# An antibody Fv against kinesin light chain

The starting design was an antibody Fv set against a helical surface of kinesin light chain from Adineta. All structures and binding outcomes here were estimated by computation, and none has been measured.

Target: MGDYSRALSSYEQALHIQQASLPSNHPDVASSYNNIGSVYRNMGDYSRALSSHEQALHIQQASLPSNHPDVASSYNNIGNVYSDMGDYPNACLFYECALEIGQQVLPSTHSHLQLYKRKVEETQTYYHYTWFS

Starting design: VH: DVQLQESGPSLVKPSQTLSLTCSVTGDSVTSGIWSWIRKFPGNRLEYMGFVDSEGIAAYNPSLKSRISITRDTSKNQYYLDLNSVTTEDTATYYCANYSLDYWGQGTLVTVSA VL: DIVLTQSPATLSVTPGNSVSLSCRASQSIQQFLHWYQQKSHESPRLLIKYSSRLVSGIPSRFSGSGSGTDFTLSINSVETEDFGMYFCQQNLEPPLTFGGGTKLEIK

In silico complex, binder last:
Amino acid sequence: MGDYSRALSSYEQALHIQQASLPSNHPDVASSYNNIGSVYRNMGDYSRALSSHEQALHIQQASLPSNHPDVASSYNNIGNVYSDMGDYPNACLFYECALEIGQQVLPSTHSHLQLYKRKVEETQTYYHYTWFS
Amino acid sequence: DVQLQESGPSLVKPSQTLSLTCSVTGDSVTSGIWSWIRKFPGNRLEYMGFVDSEGIAAYNPSLKSRISITRDTSKNQYYLDLNSVTTEDTATYYCANYSLDYWGQGTLVTVSA
Amino acid sequence: DIVLTQSPATLSVTPGNSVSLSCRASQSIQQFLHWYQQKSHESPRLLIKYSSRLVSGIPSRFSGSGSGTDFTLSINSVETEDFGMYFCQQNLEPPLTFGGGTKLEIK
């Protein structure tokens, strides 16, 4: 708890500085929200993790093309939170969003594209194997 | 472009095993999850089950004692075996990928004495 | 199993008019509802995924809405190629299930 509290305090301080000097749609502001979301995810505070990553996505959607790799990364982050919650249908939905972007803009051998493909399949198989007894 | 094509008998006798093949081109059966669906007379659709990229299958509970879905990665094919068929298994059978955005053309299988 | 009830069973429309097709789920499926078109002697064609996401290559006259238990497929200015069967499908709870379909036919 103390390590996460220090990390959170540090990222929130960076965000405060950025908000005082950068436009609200600046990429660094979105990056800070993603970092904060990751800390909340590691703490098990999934509600705040989702809220933070969704804010990052909102900022990126206001300033970046819809097929930008950073948008895919934010979708992947949201998928990760849902996966930790055991909400595999929603995890799969958001990983599919990341994969669709990756397929448009990344080479077929790119490590992020391969990661997104694996995450989609893993979440699909996880929840559908409840059909086995 | 992914393409799927069903093949197998169009007529099967009651109590026999219905066996169908899906040939996949444009993608590998090891790269995804592959499904069987059937459409009964009267337009009712039933999702039958799937086989995943590692060859592990899952089935609709309504069929689980009678159904087997397998694959042959060297032929890039996957298969449906439905045991102990009755006239109620008369349907058009489709292969499709898991997200159901690629479908085969379908094959009508009639179960009749 | 989750039951999807489609209405009406048949919908007659003059080309150029707009229509809405209904799908109701027996329990909440959030946004995990997908729409398919099937014309005579063809396989199903995915139109809309996750309630409202138009699939690439599908004409923009198709749209979807709803969440929870009540879902709608809308076709603005129906064209002659749109006649056929329409099915909804859910993938939130195994087994995956389909609605009984709506036949869209020329008036």
């Amino acid at each position: 708890m103390g390590d996460y509290s220090r990390a959170l305090s540090s990222y929130e301080q960076a965000l405060h500085i950025q908000q005082a000097s950068l436009p609200s749609n600046h990429p660094d502001v979105a990056s800070s929200y993603n970092n904060i979301g990751s800390v909340y995810r590691n703490m098990g505070d999934y509600s705040r993790a989702l809220s933070s990553h969704e804010q990052a996505l909102h900022i990126q959607q206001a300033s970046l093309p819809s097929n930008h790799p950073d948008v895919a990364s934010s979708y992947n982050n949201i998928g990760n939170v849902y996966s930790d919650m055991g909400d595999y249908p929603n995890a799969c939905l958001f990983y599919e969003c990341a994969l669709e972007i990756g397929q448009q803009v990344l080479p077929s051998t790119h490590s992020h594209l391969q990661l997104y493909k694996r995450k989609v399949e893993e979440t699909q198989t996880y929840y559908h194997y409840t059909w086995f007894s | 472009d992914v393409q799927l094509q069903e093949s197998g008998p169009s007529l099967v006798k009651p109590s026999q095993t219905l066996s169908l093949t899906c040939s996949v081109t444009g993608d590998s059966v090891t790269s995804g999850i592959w499904s069987w669906i059937r459409k009964f007379p009267g337009n009712r659709l039933e999702y039958m089950g799937f086989v995943d990229s590692e060859g592990i299958a899952a089935y609709n509970p309504s069929l689980k004692s009678r159904i087997s879905i397998t694959r042959d990665t060297s032929k890039n094919q996957y298969y449906l075996d439905l045991n102990s068929v009755t006239t109620e298994d008369t349907a058009t059978y489709y292969c499709a990928n898991y997200s159901l955005d690629y479908w085969g053309q379908g094959t009508l299988v009639t179960v009749s004495a | 199993d989750i039951v999807l009830t489609q209405s009406p069973a048949t919908l007659s429309v003059t080309p150029g008019n707009s229509v809405s097709l209904s799908c109701r789920a027996s329990q909440s499926i959030q946004q995990f509802l997908h729409w398919y078109q099937q014309k005579s002697h063809e396989s199903p064609r995915l139109l809309i995924k996750y309630s409202s996401r138009l699939v690439s290559g599908i004409p923009s006259r198709f749209s979807g809405s709803g969440s929870g238990t009540d879902f709608t497929l809308s076709i603005n200015s129906v064209e002659t190629e749109d006649f056929g069967m329409y099915f909804c499908q859910q993938n939130l709870e195994p087994p995956l299930t389909f609605g009984g379909g709506t036949k869209l036919e020329i008036k």

Residues are numbered sequentially along each chain, with binder residues labelled heavy or light. The heavy chain and CDR-L3 covered the target's C-terminal stretch, from Glu121 to Phe132, including the aromatic cluster of Tyr127, His128, Tyr129 and Trp131. The light chain also met a second target patch, comprising Pro89, Asn90, Leu93, Glu96 and Glu100.

Each round was compared with the parent sequence, the best design up to that point.

## Round 1: heavy Ile33Val, light Phe32His and Glu93Gln

Relative to the parent sequence, these mutations made a better predicted binder and were carried forward. In CDR-L1, light His32 kept the phenylalanine's packing on target Pro89, Asn90 and Leu93 and added a hydrogen bond to Asn90. Histidine offers both a flat ring and polar atoms, which plausibly suited this mixed surface. Heavy Val33 touched less than isoleucine had, and light position 93 made no steady contact in either form. No mutation was tested alone.

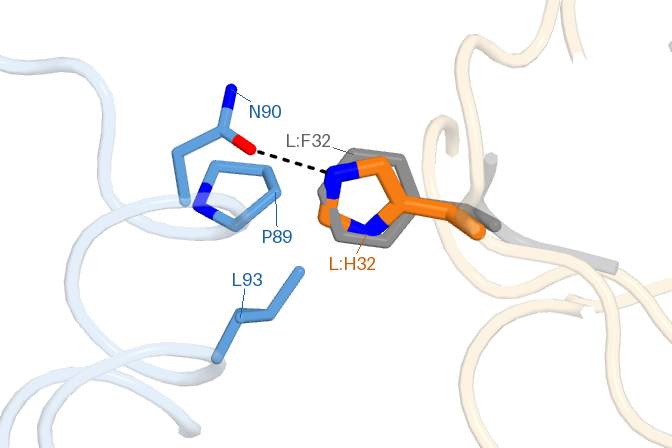
Light Phe32His beside target Pro89, Asn90 and Leu93, with the old side chain gray, the new one orange and the target blue. Here and below, any dashes link polar atoms that lie close in one sampled model; some don't hold up in repeat predictions, and the text doesn't count them.

## Round 2: light Leu92Asn and Pro94Met

This variant was predicted to bind less tightly than the parent sequence. In CDR-L3, light Asn92 only grazed target Pro89, where leucine had packed. Light Met94 kept target Tyr127 and Trp131 but lost His128. Reduced packing may explain the decline.

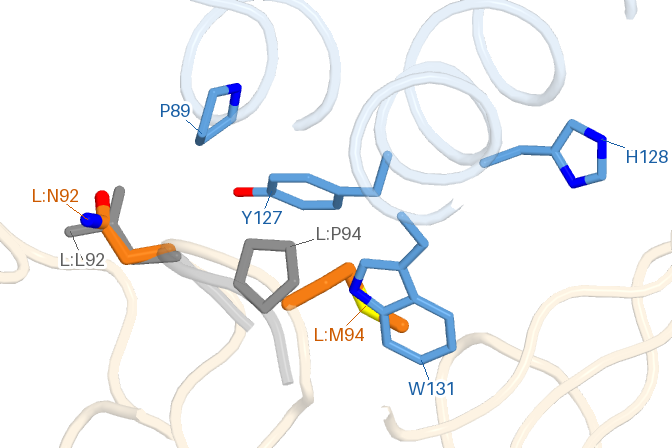
Light Pro94Met and Leu92Asn with target Pro89, Tyr127, His128 and Trp131.

## Round 3: heavy Asp52Ser and Tyr98Gly, light Pro94Met

These mutations stabilized the modelled complex and were kept. In CDR-H2, heavy Ser52 preserved the hydrogen bond to target Tyr129 and added packing. This time light Met94 reached target Tyr127, His128 and Trp131 together.

In CDR-H3, heavy Gly98 gave up the tyrosine's packing on target Gln124 and His128 and its hydrogen bond to His128. Removing the ring may have let neighbors settle: heavy Val33 gained target His128, and heavy Ile56 gained target Phe132. Light Lys49, however, lost its salt bridge to target Glu100.

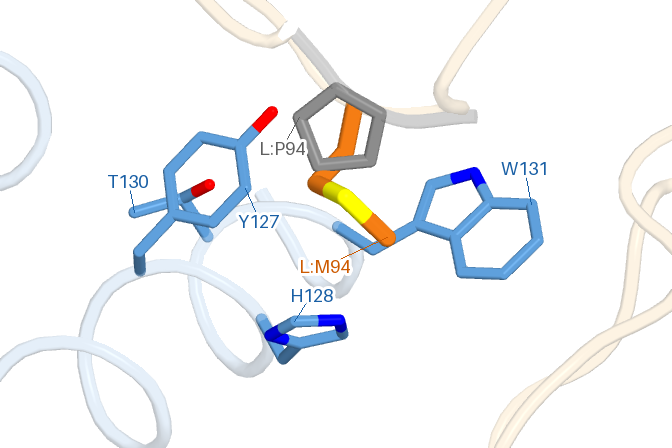
Light Pro94Met with target Tyr127, His128, Thr130 and Trp131.

## Round 4: heavy Ser52Leu, light Asn91Gly and Leu96Arg

The result was a roughly equivalent predicted binder, so the parent sequence stayed. Heavy Leu52 packed on target Tyr129 without a hydrogen bond, and heavy Phe50 and Ile56 lost that ring. In CDR-L3, light Arg96 added a hydrogen bond to target Gln124, while light Gly91 kept the backbone bond to target Tyr127. Gains and losses perhaps cancelled.

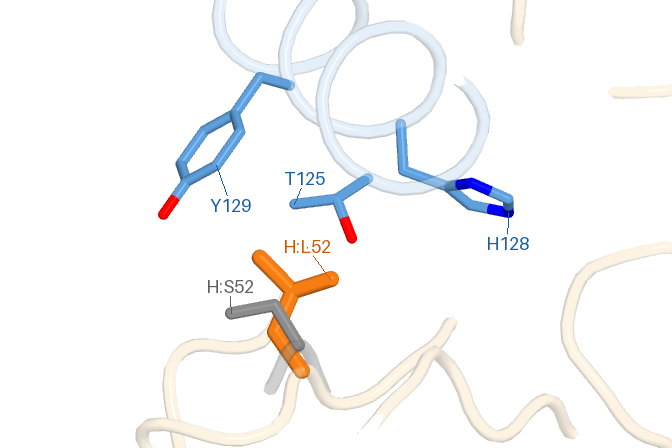
Heavy Ser52Leu with target Thr125, His128 and Tyr129.

## Round 5: light His32Gln, Tyr50Ser and Leu92Phe

The variant was predicted to bind far less tightly and could not be placed reliably on the target. Light Tyr50, in CDR-L2, had packed on target Leu93 and Glu96 and hydrogen-bonded to Glu96. Serine is probably too short for both jobs. Light His32 and Leu92, which shared target Pro89, were replaced too, so the cause remained open.

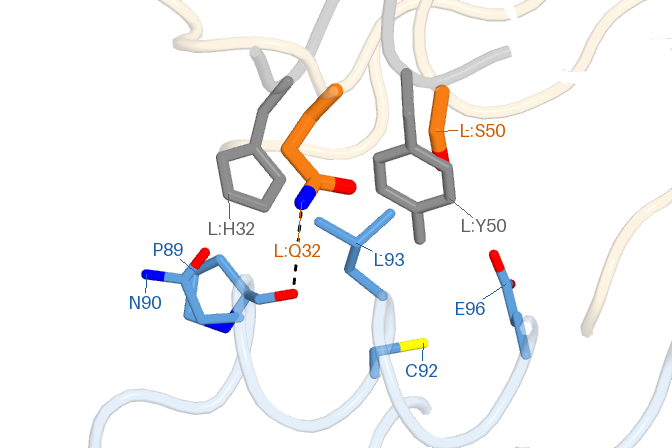
Light His32Gln and Tyr50Ser with target Pro89, Asn90, Cys92, Leu93 and Glu96.

## Round 6: heavy Val33Ala, light Lys49Asn and Tyr50Met

These mutations greatly destabilized the modelled complex, leaving its arrangement uncertain. In the parent sequence, light Lys49 of the framework formed a salt bridge with target Glu96. Asparagine lacks that charge and methionine lacks tyrosine's hydroxyl, so Glu96 presumably lost both partners. Alanine also shortened the heavy side chain resting on target Thr125 and His128.

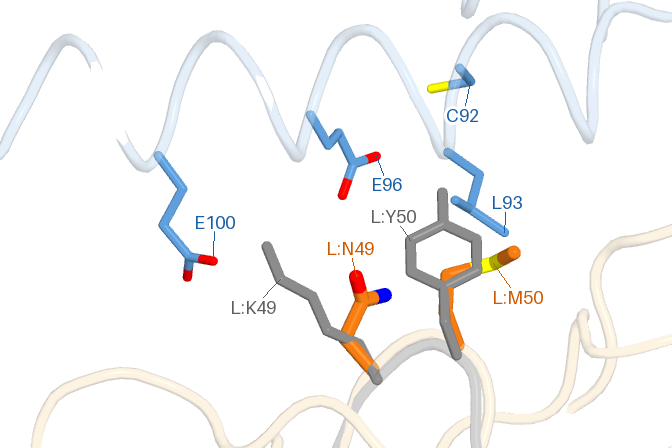
Light Tyr50Met and Lys49Asn laid onto the earlier pose, with target Cys92, Leu93, Glu96 and Glu100.

## Round 7: heavy Phe50Trp and light Leu92Asn

This pair made a far poorer predicted binder, with no dependable binding mode. Heavy Phe50, in CDR-H2, had fitted against target His128, Tyr129 and Trp131, where a larger ring may not fit. Light Leu92Asn had already accompanied a decline in round 2.

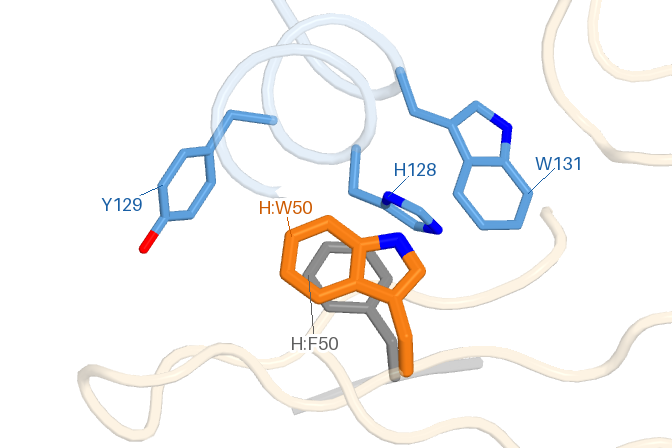
Heavy Phe50Trp with target His128, Tyr129 and Trp131.

## Round 8: light His32Leu, Arg53Val and Gln93Leu

Predicted binding was much weaker, and no convincing complex emerged. Leucine could not supply the hydrogen bond from light His32 to target Asn90. In CDR-L2, valine could not replace the salt bridge from light Arg53 to target Glu100. Either loss may have mattered, whereas light Gln93 had only brushed target Tyr127.

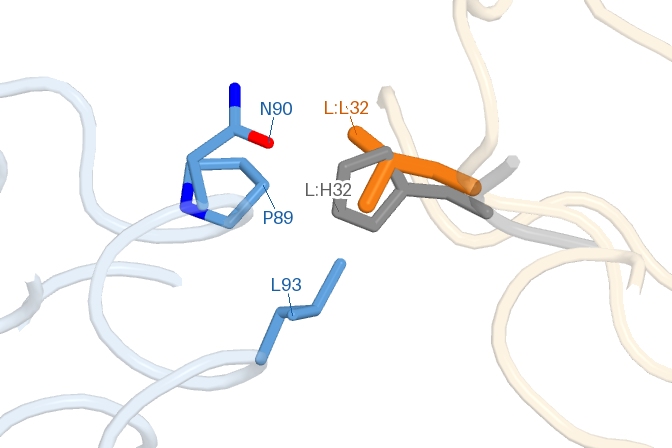
Light His32Leu with target Pro89, Asn90 and Leu93.

## Round 9: heavy Glu54Tyr and Gly98Gln, light Pro95Phe

The modelled complex was strongly destabilized, and the Fv bound in a different orientation. Heavy position 54, in CDR-H2, traded a hydrogen bond to target Tyr129 for packing on Tyr82 and Met85. Light position 95 moved from target Trp131 to Cys97 and Glu100, while heavy Gln98 met Trp131. These new contacts evidently did not compensate.

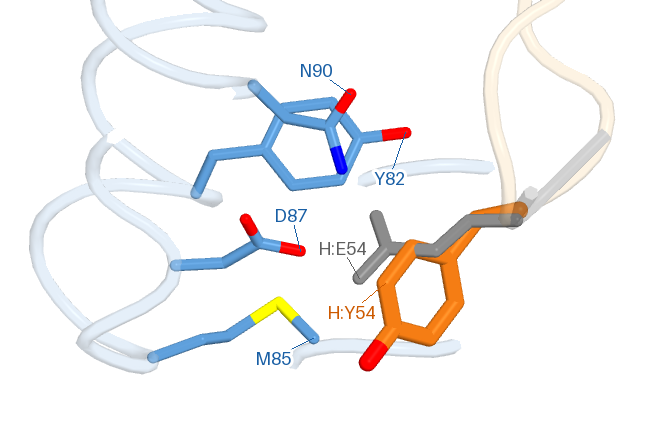
Heavy Glu54Tyr, with the old binder laid onto the new pose, near target Tyr82, Met85, Asp87 and Asn90.

## Round 10: light His32Trp and Pro95Ile

These mutations produced a much poorer predicted binder whose position was unresolved. Tryptophan may have crowded the histidine's site at target Pro89, Asn90 and Leu93. Light Pro95 had packed on target Trp131, and its rigid ring may also have shaped CDR-L3.

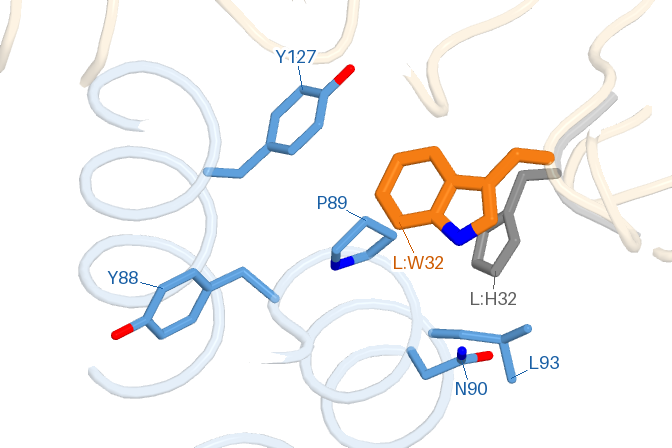
Light His32Trp laid onto the earlier pose, with target Tyr88, Pro89, Asn90, Leu93 and Tyr127.

## Round 11: heavy Gly98Tyr, light Met94Pro and Pro95Leu

The variant was predicted to bind less tightly than the parent sequence. The two reversions each brought a hydrogen bond to target His128. However, light Leu95 lost the proline's packing on target Trp131, as did heavy Tyr47, and heavy Val33 lost target His128. Extra hydrogen bonds apparently did not offset the lost packing.

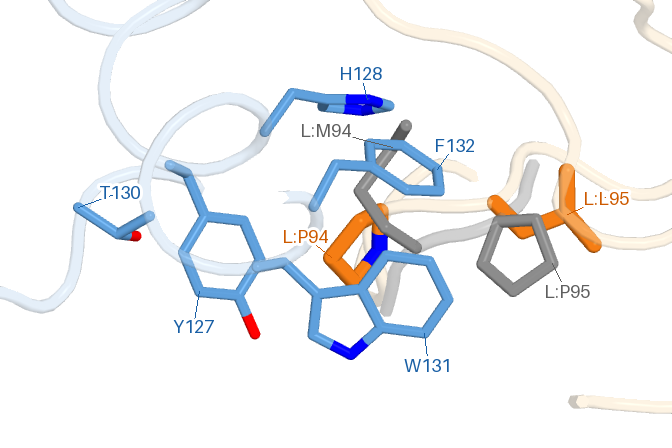
Light Met94Pro and Pro95Leu with target Tyr127, His128, Thr130, Trp131 and Phe132.

## Round 12: heavy Ser31Lys and Ala58Gly

This pair stabilized the modelled complex and was carried forward. In CDR-H1, heavy Lys31 packed on target Glu121, which serine had scarcely reached. The charges were complementary, although no salt bridge appeared and heavy Gly32 lost its backbone bond to that glutamate. Heavy Gly58 largely withdrew from target Trp131 and Phe132, perhaps making room for heavy Phe50, which gained Phe132. Either mutation could have been responsible.

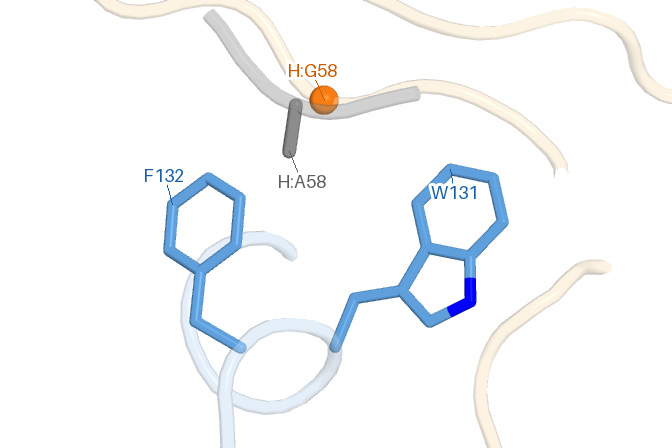
Heavy Ala58Gly with target Trp131 and Phe132.

## Round 13: heavy Ala57Pro, light Tyr50Lys and Leu92Phe

The predicted binder was far poorer and had no trustworthy placement. Lysine at light position 50 might have paired with target Glu96, but offered no ring for Leu93. Phenylalanine added bulk where light Leu92 had met target Pro89, and proline may have strained CDR-H2 near target Phe132.

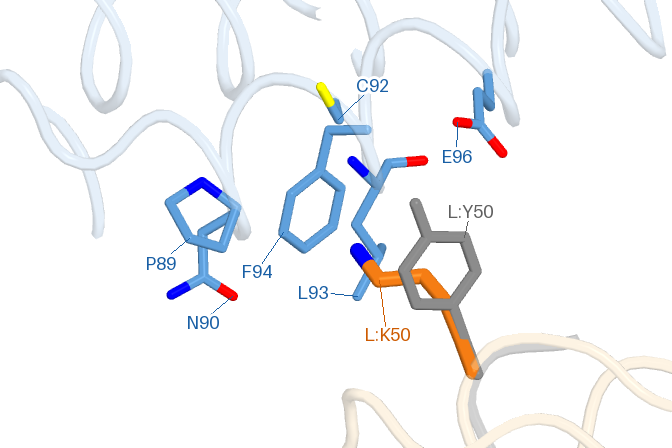
Light Tyr50Lys laid onto the earlier pose, with target Pro89, Asn90, Cys92, Leu93, Phe94 and Glu96.

## Round 14: heavy Gly32Leu, Ser52Arg and Ile56Val

This variant was expected to bind far less tightly. Heavy Leu32 gained packing on target Glu121, but the contacts around target Tyr129 unravelled. Heavy Arg52 packed there without serine's hydrogen bond, heavy Glu54 lost its bond too, and heavy Val56 made no steady contact. Since leucine at heavy position 52 was tolerated in round 4, losing the serine's bond alone seemed an insufficient explanation.

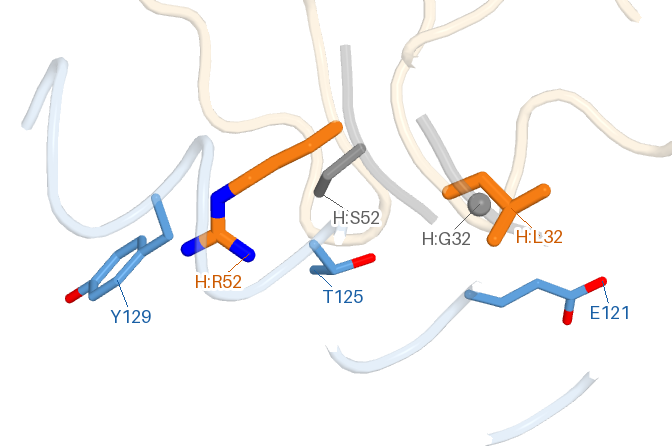
Heavy Ser52Arg and Gly32Leu with target Glu121, Thr125 and Tyr129.

## Round 15: heavy Gly98Leu and light Tyr50Phe

These mutations severely destabilized the predicted complex, and no reliable structure resulted. Phenylalanine removed the hydroxyl likely used to bond target Glu96, while leucine added bulk near target Gln124 and His128. Their effects could not be separated.

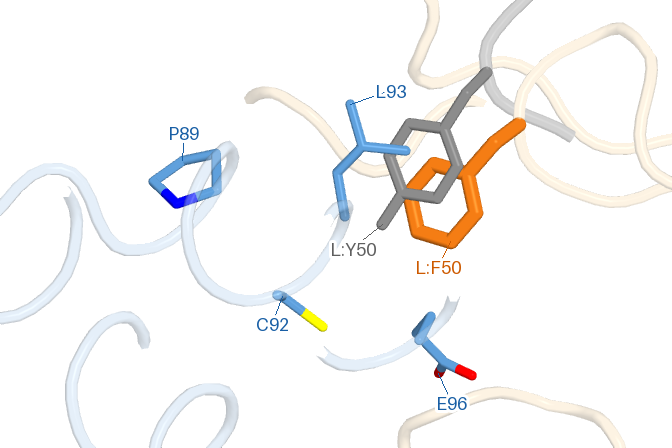
Light Tyr50Phe with target Pro89, Cys92, Leu93 and Glu96.

## Round 16: heavy Gly98Tyr, light His32Leu and Met94Trp

The outcome was a much poorer predicted binder. Light Leu32 kept only target Pro89. Light Trp94 shifted from target Tyr127 and His128 toward Phe132, retaining Trp131, and heavy Tyr98 packed on target Gln124 and Tyr127. The two large rings may have displaced their neighbors, since heavy Phe50 lost its packing on target Tyr129 and heavy Ser52 its hydrogen bond.

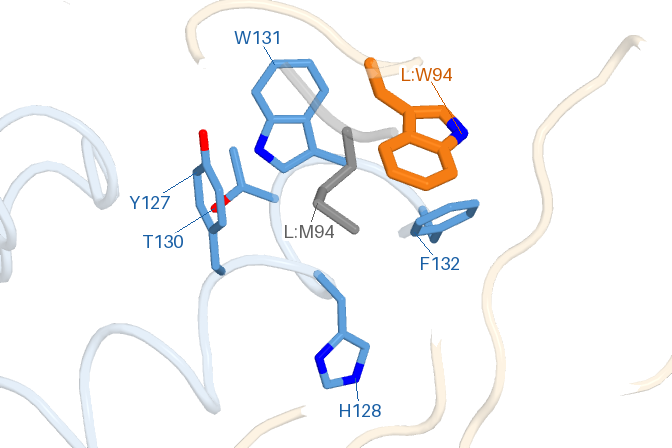
Light Met94Trp with target Tyr127, His128, Thr130, Trp131 and Phe132.

## Round 17: heavy Tyr59Asp and Ser99Thr

The variant was predicted to bind about as tightly as the parent sequence and was not kept. Heavy position 59 only skimmed target Trp131 in either form. Heavy Thr99, in CDR-H3, added packing on target Gln124 without evident benefit.

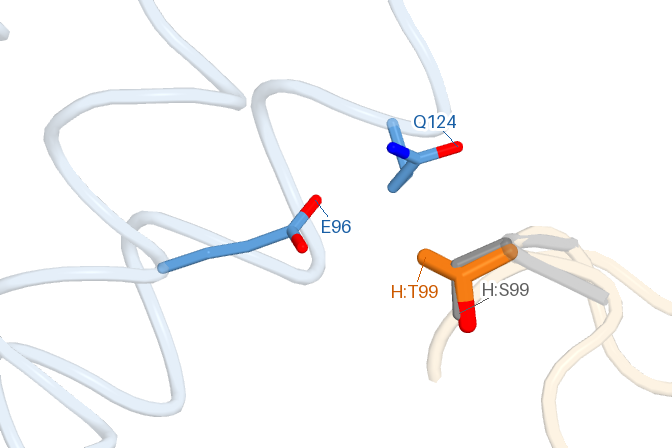
Heavy Ser99Thr with target Glu96 and Gln124.

## The best design

The round 12 design was best overall, with a confidently modelled interface and far better predicted binding than the start. It carried heavy Ser31Lys, Ile33Val, Asp52Ser, Ala58Gly and Tyr98Gly, and light Phe32His, Glu93Gln and Pro94Met.

Final design: VH: DVQLQESGPSLVKPSQTLSLTCSVTGDSVTKGVWSWIRKFPGNRLEYMGFVSSEGIAGYNPSLKSRISITRDTSKNQYYLDLNSVTTEDTATYYCANGSLDYWGQGTLVTVSA VL: DIVLTQSPATLSVTPGNSVSLSCRASQSIQQHLHWYQQKSHESPRLLIKYSSRLVSGIPSRFSGSGSGTDFTLSINSVETEDFGMYFCQQNLQMPLTFGGGTKLEIK

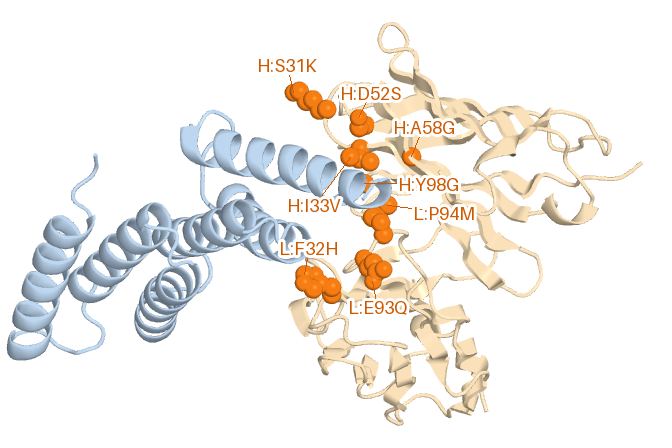
The final complex, with the target pale blue, the binder pale orange and the changed side chains as orange spheres.

## What this target wants from a binder

Because mutations always came in groups, these preferences are inferences. At target Pro89, Asn90, Leu93 and Glu96, the predictions favored rings that both packed and hydrogen-bonded, namely light His32 and Tyr50. Hydrophobic light Leu92 covered Pro89, and positive light Lys49 paired with Glu96.

Around target Tyr127 to Phe132, they favored close hydrophobic packing from heavy Val33, Phe50 and Ile56 and light Met94 and Pro95. Polar heavy Ser52 and Glu54 bonded to Tyr129, glycines at heavy positions 58 and 98 left room, and heavy Lys31 lay against target Glu121.

The predictions argued against replacing light His32, Tyr50, Leu92 or Pro95, and against adding bulk at heavy positions 50 and 98. Every variant that made one of those changes fared worse.